# Designing a nanobody against 3-dehydroquinate dehydratase

The target is 3-dehydroquinate dehydratase from Lactobacillaceae.

Target sequence: MTTKAVKLGRTELGVGRPKIAVPITGHTQEDIIAQAEKIYPEQPDIVEWRIDFFDDVTSKGLLKNAAVSLRTALKDIPILTTFRTKGEGGETLLSDQEYFDICRNILEFNQTDALDVELYHDTESVKSIVSEASEAGVVTIMSNHDFDKTPEQDDMVDRLVQMEKLGADVAKIAVMPHSTDDVLKLMSATNQAQNTLSTPVITMSMGDLGKVTRLSGEVFGSTVTFATVGAASAPGQIPLTNLRQELDDLKLN

Starting nanobody, numbered sequentially rather than by an antibody scheme: QVQLQESGGGLVQAGGSLRLSCAASGISISSKEMAWYRQTPGKQRERIAIITTGGKIDYVDSVKGRFTISRDDAKNTMYLQMNSLIPEDTAVYYCNLVLLFDSAALHFWGRGTQVTVSS

Modelled complex:
Amino acid sequence: MTTKAVKLGRTELGVGRPKIAVPITGHTQEDIIAQAEKIYPEQPDIVEWRIDFFDDVTSKGLLKNAAVSLRTALKDIPILTTFRTKGEGGETLLSDQEYFDICRNILEFNQTDALDVELYHDTESVKSIVSEASEAGVVTIMSNHDFDKTPEQDDMVDRLVQMEKLGADVAKIAVMPHSTDDVLKLMSATNQAQNTLSTPVITMSMGDLGKVTRLSGEVFGSTVTFATVGAASAPGQIPLTNLRQELDDLKLN
Amino acid sequence: QVQLQESGGGLVQAGGSLRLSCAASGISISSKEMAWYRQTPGKQRERIAIITTGGKIDYVDSVKGRFTISRDDAKNTMYLQMNSLIPEDTAVYYCNLVLLFDSAALHFWGRGTQVTVSS
């Protein structure tokens, strides 16, 4: 199988060990930058900016100011900008039109390396944003999240295939396990998708039960994993420093 | 199981003070986003004070200067010190913790504690 490597700033997705992403969640520009300054010395592979936490996210000018400031604070660390909708675990409820308006504003600012685009919106609007991101030189990571359950294996693979068919550069799912079988099913779906898709995939089994999927992606085919900076403080979280060591220990030769 | 338990509410005269506590179990509050919300009958729940994951503290204008949010990581407890209380502060006060988990925010809520400020 030959996964197409996707260049994301100074890193590549789909090559080598899983890349480590660290999220930023700020309600104000000052808080966003404070978080970025704590993260920068740790040099994660990717920073995910969760703009659904930003109180002024629907203000184009204030969003642009935050985007420019964040780019400056993170220098050459790749930025993934994500508005996570409320229905998929986000903080802010917006209409579909507002969601796509924000995505277009982010593309226009030219301060991001990647943009998250959720699969389950109006299909023509999703295709349009993917095309606009491509024209702007922005990597698209198409995503879907199920906080209630782990779907059947064929369903998870079908969602990932759909994301590739819609033109995404990277396909992502996250699902909630209620059993060990659910965790194994997510890993199996990922391996099948790796052999079916040419785009890199990102998958995770959420929560403490799914913790193993955050450290073993090189084996089952997930190209990005998530960590926190600082001490782990909840079941299922892994600090960046620990995750690096675990990925090193699990590195395939 | 993550659980949040508020305490310290009650009846107080205008001008008085109360200290609310939110004890967490099943999760460490360290470096987590936590907030106090309040709700009066017939209105939506309002976030009034927050400690963000970056450690910044913020307040809505109606309580700024009178209320102080803090936390004690060793006791796994968040506090809201409420001074110079006025009848408009009468509400049910809720503790909130946000866990950013993978690509989602999970919200945990306490059951709430009643604060009543008499004139």
């Amino acid at each position: 199988m030959t996964t197409k490597a996707v260049k994301l700033g100074r890193t590549e997705l789909g090559v080598g060990r899983p890349k480590i992403a660290v999220p930023i969640t700020g309600h104000t520009q000052e808080d966003i930058i404070a978080q970025a300054e704590k993260i920068y010395p740790e040099q994660p592979d990717i920073v995910e900016w969760r703009i659904d936490f930003f109180d002024d996210v629907t203000s184009k000018g204030l969003l642009k100011n935050a985007a420019v400031s964040l780019r400056t604070a993170l220098k050459d660390i790749p930025i993934l900008t994500t508005f996570r909708t409320k229905g998929e675990g986000g903080e802010t409820l917006l209409s579909d039109q507002e969601y796509f308006d924000i995505c277009r504003n982010i593309l226009e600012f030219n301060q991001t390396d990647a943009l998250d685009v959720e699969l389950y919106h109006d299909t023509e609007s999703v295709k349009s944003i993917v095309s606009e991101a491509s024209e702007a030189g922005v990597v698209t990571i198409m995503s879907n999240h199920d906080f209630d359950k782990t779907p059947e294996q064929d369903d998870m693979v079908d969602r990932l295939v759909q994301m590739e068919k819609l033109g995404a550069d990277v396909a992502k799912i996250a699902v909630m396990p209620h059993s060990t079988d659910d965790v194994l099913k997510l890993m199996s779906a990922t391996n099948q998708a790796q052999n079916t898709l040419s785009t890199p995939v990102i998958t995770m089994s959420m929560g403490d039960l799914g913790k193993v999927t955050r450290l073993s992606g090189e084996v089952f085919g997930s190209t990005v994993t998530f960590a926190t900076v600082g001490a782990a403080s909840a079941p299922g979280q892994i600090p960046l420093t620990n995750l690096r060591q675990e990925l090193d220990d699990l590195k395939l030769n | 199981q993550v659980q949040l338990q508020e305490s310290g509410g009650g009846l107080v005269q205008a001008g008085g003070s109360l200290r609310l506590s939110c004890a967490a179990s099943g999760i460490s509050i360290s470096s987590k986003e936590m907030a106090w919300y309040r709700q009066t009958p017939g209105k939506q729940r309002e976030r009034i004070a927050i400690i963000t994951t970056g450690g910044k503290i913020d307040y809505v204008d109606s309580v700024k200067g009178r209320f102080t949010i803090s936390r004690d990581d060793a006791k796994n407890t968040m506090y809201l010190q409420m001074n110079s209380l006025i009848p408009e502060d009468t509400a049910v006060y809720y503790c909130n913790l946000v866990l950013l988990f993978d690509s989602a925010a999970l919200h945990f809520w306490g059951r709430g504690t009643q604060v009543t400020v008499s004139s």

All structures and outcomes here come from computed predictions, with no affinities measured.

## Contacts across the CDRs

The first trial makes two mutations in the nanobody, E33G and D102Y. E33, in CDR1, hydrogen-bonds to the target's H27, while D102, in CDR3, lies against target M204 and forms a salt bridge with R214. Predicted binding is far weaker, and the model cannot place the variant reliably. Glycine has no side chain to offer H27 and tyrosine has no charge for R214, so either could be responsible.

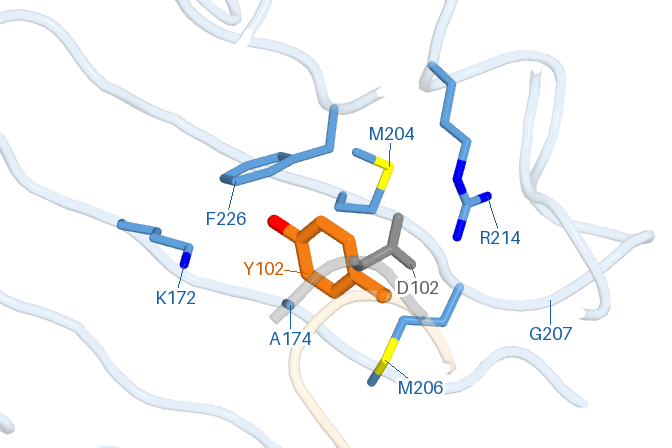
D102Y near target M204 and R214, with the old side chain in gray, the new one in orange and target residues in blue. These views use one predicted model apiece and draw its polar contacts as dashes; some don't hold up in repeat predictions, and the text doesn't count them.

Again from the starting design, E33L is paired with T53Y in CDR2, where the threonine hydrogen-bonds to target Q35. This variant ranks far worse, and its position on the target is uncertain. Leucine cannot make the glutamate's hydrogen bond and tyrosine may be too bulky, but the effects can't be separated.

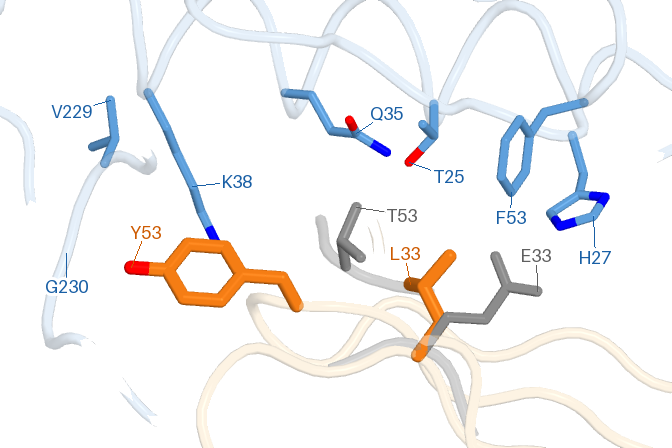
E33L and T53Y, laid onto the earlier design's pose, near target H27 and Q35.

Next come E33R, F101L and H107D. Besides bonding to target H27, E33 sits near the like-charged E91. In CDR3, F101 rests against target M206, G207, P235 and Q237, and H107 hydrogen-bonds to E91. Predicted affinity falls, and no dependable binding mode emerges. An aspartate facing E91 could be repelled, though E33 is also the common thread in every variant so far.

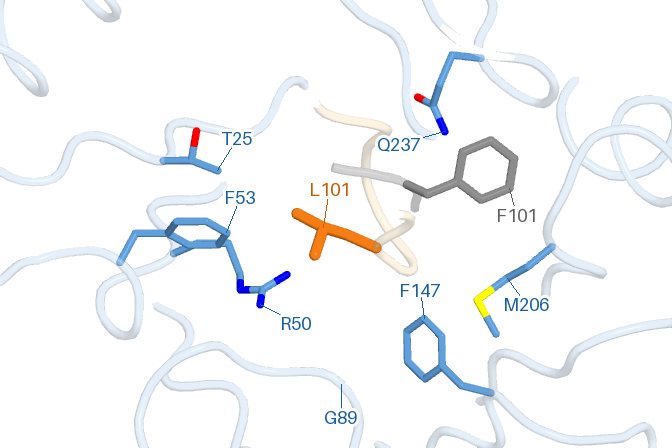
F101L, with target residues including F147, M206 and Q237.

I27Q, T53S and A104T alter residues that touch the target's A234, Q35 and F147, respectively. The ranking is essentially unchanged, so the starting design remains the baseline. Q27 meets target S233 and hydrogen-bonds to the A234 backbone, while S53 and T104 keep their predecessors' partners. The new bond may be offset by lost packing, such as that of the nanobody's V98 against target F53.

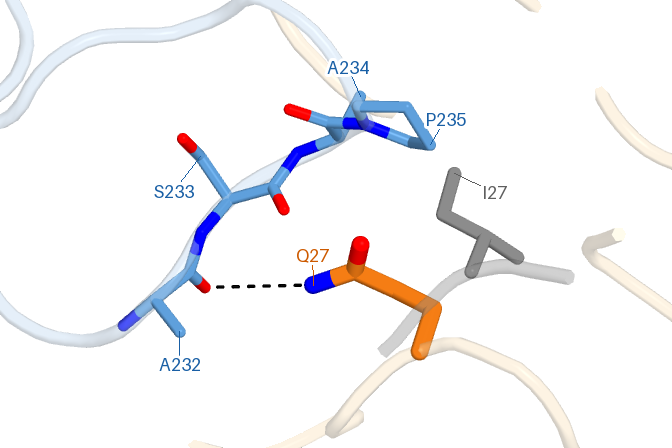
I27Q beside target S233 and A234.

## The CDR2 edge and the CDR3 loop

This trial combines D58N, at a CDR2 residue that grazes target T28, with F101L, which replaces the ring lying against target M206, G207, P235 and Q237. Predicted binding is stronger, and the pair becomes the baseline. N58 still only grazes T28, and L101 brushes G207, P235 and Q237, so the contacts don't explain the gain. The aromatic ring is evidently dispensable, at least in this pairing.

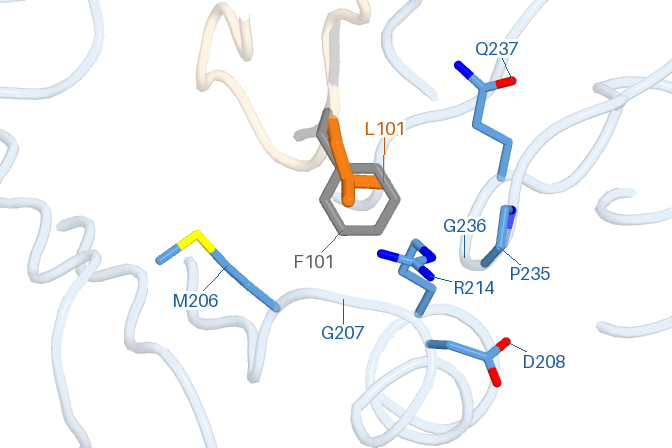
F101L near target M206, G207, P235 and Q237.

A105G removes a methyl group that sits against target F53, from a residue whose backbone hydrogen-bonds to that of target G89. By the model, the variant is less likely to bind. The backbone bond survives, but the F53 contact disappears. That small hydrophobic contact probably matters, and glycine may also loosen the loop.

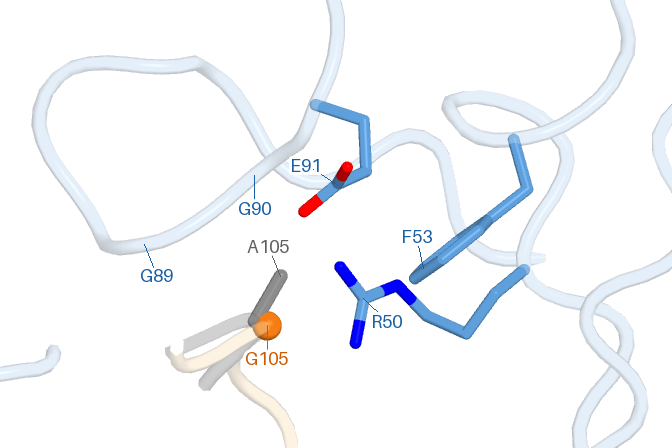
A105G near target F53 and G89.

In the baseline, the nanobody's T53 hydrogen-bonds to both T25 and Q35 of the target. With T53N, predicted affinity holds about level, and the mutation is set aside. Asparagine keeps only the bond to T25, which suggests that a small polar residue here needn't satisfy both partners.

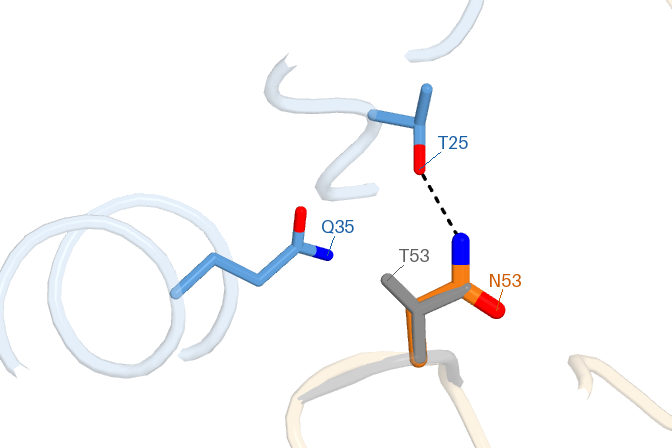
T53N with target T25 and Q35.

S28A changes a CDR1 residue that skims target S233, and S103T changes one whose backbone hydrogen-bonds to target R50. The result ranks about even with the baseline, which stays. A28 has no lasting contact, while T103 keeps the R50 bond, adds one to target H145 and leans on F226. The additions bring no net benefit in this combination.

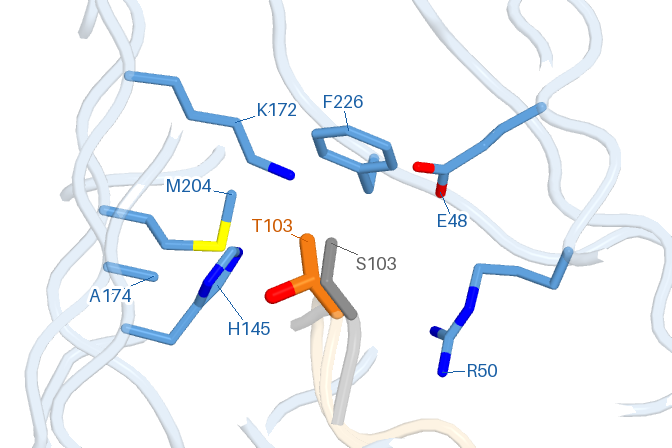
S103T among target R50, H145 and F226.

L101P puts proline where leucine lightly touches target G207, P235 and Q237. Predicted binding weakens. P101 gains a backbone hydrogen bond to target R214 but gives up those light contacts. Proline restricts the backbone and may force a less suitable loop shape than phenylalanine or leucine allows.

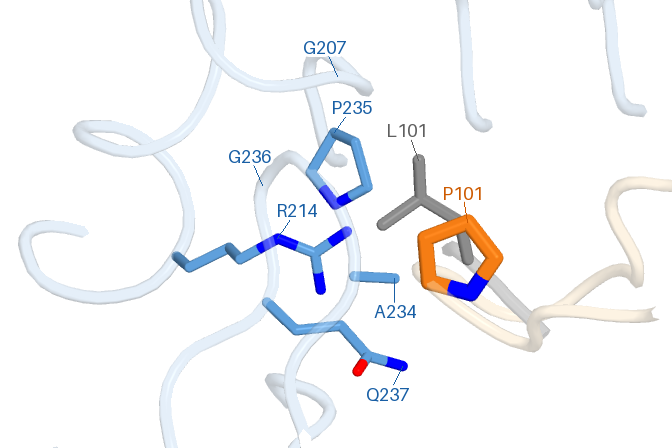
L101P near target R214, P235 and Q237.

## CDR2 and the target's D31–K38 helix

G55S adds a side chain to a nanobody glycine that only just reaches target D31. This design ranks better and takes over as the baseline. S55 hydrogen-bonds to target K38, a plausible source of the gain, since a small hydroxyl can meet the lysine without taking much room.

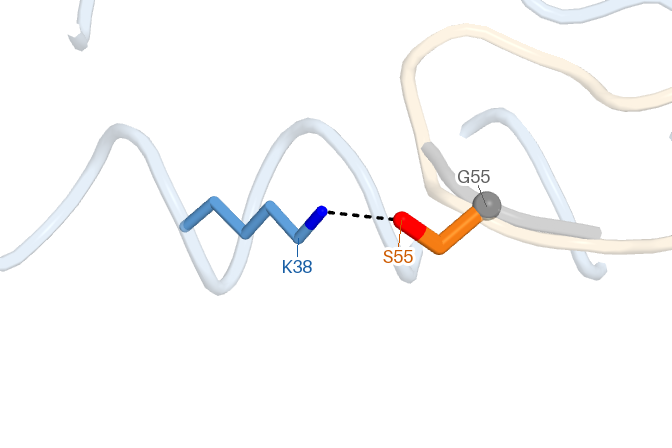
G55S with target K38.

The neighboring mutations T53V and G54Q replace a threonine that hydrogen-bonds to target Q35 and a glycine whose backbone bonds to target D31. Predicted affinity falls sharply. V53 now lies against Q35, and Q54 against A34 and Q35, but neither original bond remains. The nanobody's T52 also loses its bond to D31, and S55 its bond to K38. The added packing seems a poor trade for this polar network.

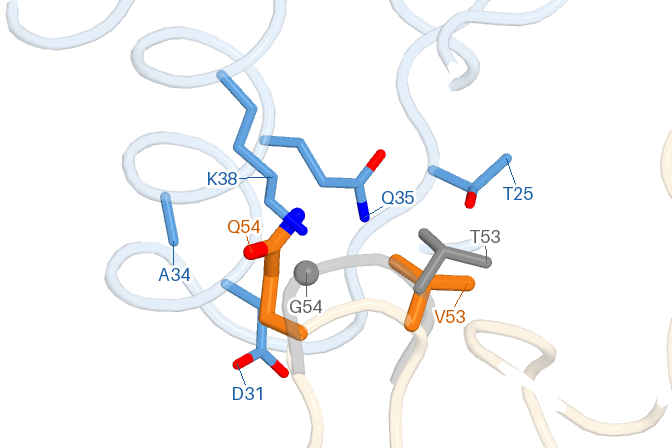
T53V and G54Q beside target D31, A34, Q35 and K38.

The next trial brings together G26M, T53N and S103G. The nanobody's G26 has no regular target contact, T53 bonds to target Q35, and S103 bonds to target K172 and, through its backbone, R50. The model finds this variant more likely to bind, and all three mutations enter the baseline.

M26 stays clear of the target, N53 bonds to T25 while resting against Q35, and G103 keeps the R50 bond. The nanobody's A105 gains contact with target E91, although S55 loses its bond to K38. T53N alone was neutral earlier, and no single mutation can be credited here.

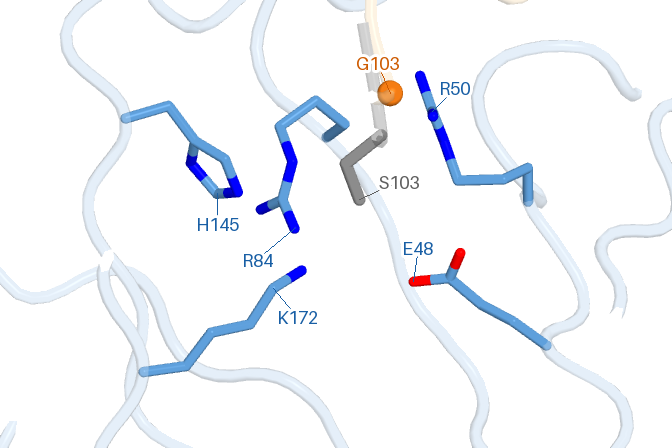
S103G near target R50, H145 and K172.

I50V shortens a CDR2 side chain lying against target H27, and L99P replaces a CDR3 leucine in light contact with target S233 and A234. The pair ranks far below the baseline. V50 hardly reaches H27, P99 just brushes target Q237, and the nanobody's A105 loses its backbone bond to target G89. Looser packing at H27, a CDR3 distorted by proline, or both could account for it.

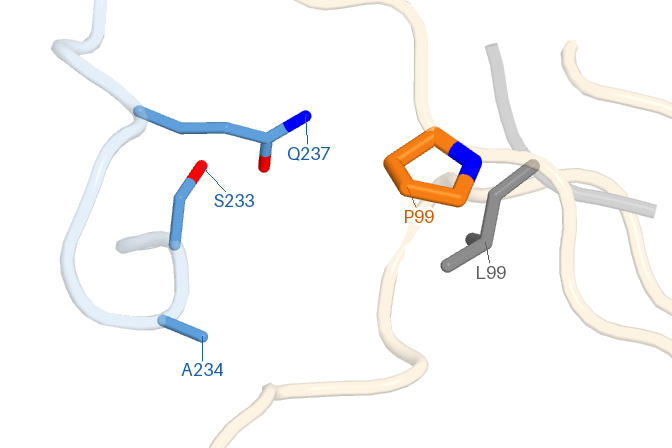
L99P near target S233, A234 and Q237.

G54D changes only the glycine whose backbone bonds to target D31. Predicted binding is much weaker. D54 forms a salt bridge with target K38, but the backbone bond is gone, and the nanobody's T52 and N53 lose their bonds to D31 and T25. Glutamine here was also accompanied by lost bonds to D31, which suggests that the turn needs glycine's small size or backbone freedom.

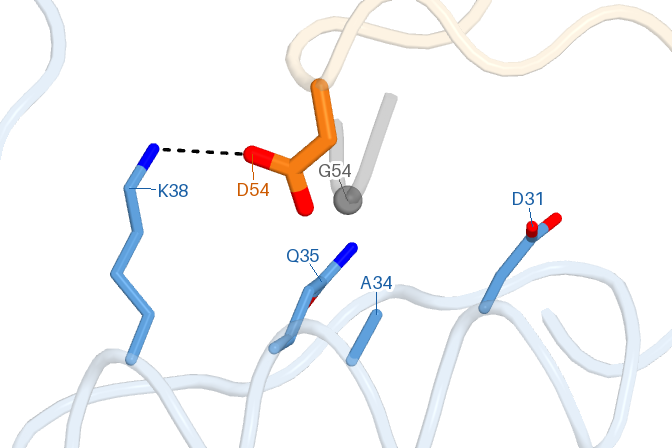
G54D beside target D31, Q35 and K38.

The nanobody's T52 both touches and hydrogen-bonds to target D31. Making T52N lowers predicted affinity. Asparagine preserves both interactions, but neighboring N53 no longer bonds to target T25. Threonine's shape may help position the rest of the loop.

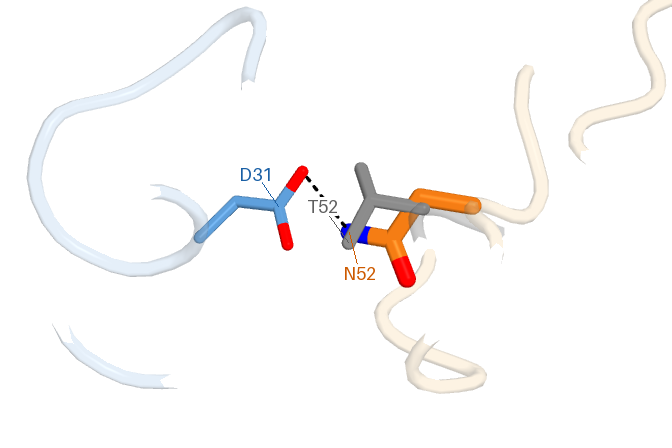
T52N with target D31.

## Around target T28, F147 and E91

N58M and A104R lengthen two nanobody side chains, one that grazes target T28 and one that touches target F147. The design ranks better and becomes the baseline. M58 settles against T28, while R104 keeps F147 and also reaches target G89. Longer side chains probably cover more surface, though either mutation might carry the gain. The arginine shows no salt bridge.

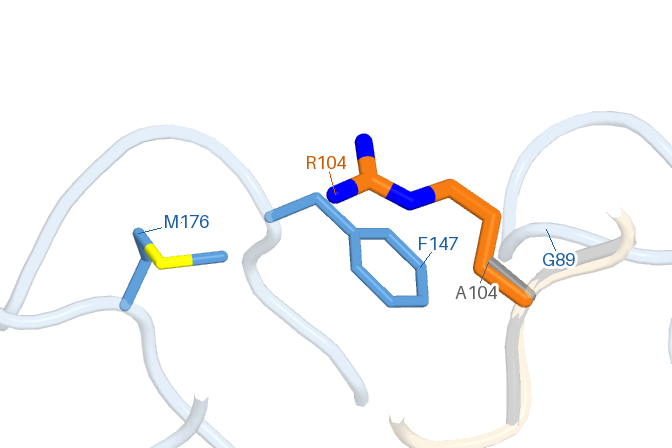
A104R near target G89, F147 and M176.

H107N replaces the nanobody histidine that hydrogen-bonds to target E91. Predicted binding is weaker, so the histidine stays. N107 still bonds to E91, leaving no obvious explanation in the contacts. The earlier variant with aspartate here also ranked worse, so the ring may offer a better fit.

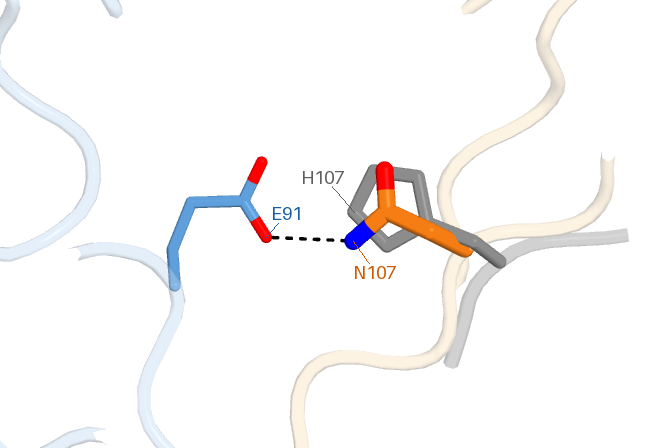
H107N with target E91.

## The complete interface

The best design overall is the baseline established by N58M and A104R. It ranks far better than the start, and its interface is predicted with confidence. Relative to the starting nanobody, it carries G26M, T53N, G55S, D58M, F101L, S103G and A104R.

Final sequence: QVQLQESGGGLVQAGGSLRLSCAASMISISSKEMAWYRQTPGKQRERIAIITNGSKIMYVDSVKGRFTISRDDAKNTMYLQMNSLIPEDTAVYYCNLVLLLDGRALHFWGRGTQVTVSS

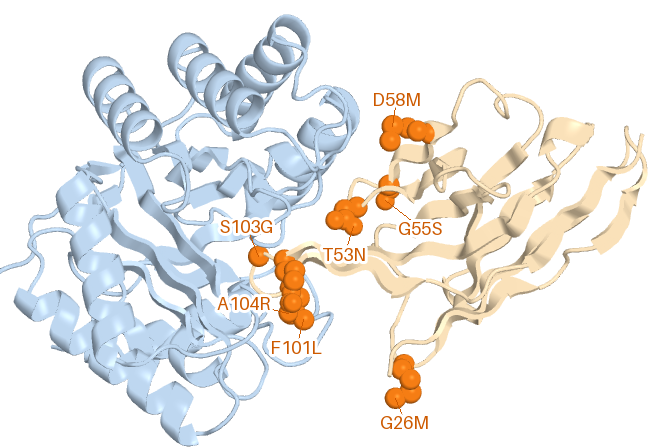
The final complex, with the target in pale blue, the nanobody in pale orange and side chains that differ from the start as orange spheres.

## What this target wants from a binder

Along the target's D31–K38 helix, the predictions favor a compact, polar CDR2: threonine at 52, a small polar residue at 53 and glycine at 54. Serine at 55 helped when introduced, although its bond to K38 did not persist. Target H27 is held by the nanobody's E33, R47 and I50, and every variant that replaced E33 or I50 ranked worse, always alongside other mutations.

In CDR3, the favored design keeps L100 against target P23 and F53, an acidic D102 for target R214, A105 against F53, and H107 for target E91. Its bonds from positions 103 and 105 to target R50 and G89 use the backbone. Leucine suffices at 101, and the long side chains of M58 and R104 are favored as a pair.

The predictions argue against side chains at 54, glycine at 105, asparagine at 52 or 107, and proline at 101 and possibly 99. Above all, they discourage gaining a new contact, even a salt bridge, at the cost of the hydrogen bonds around target D31.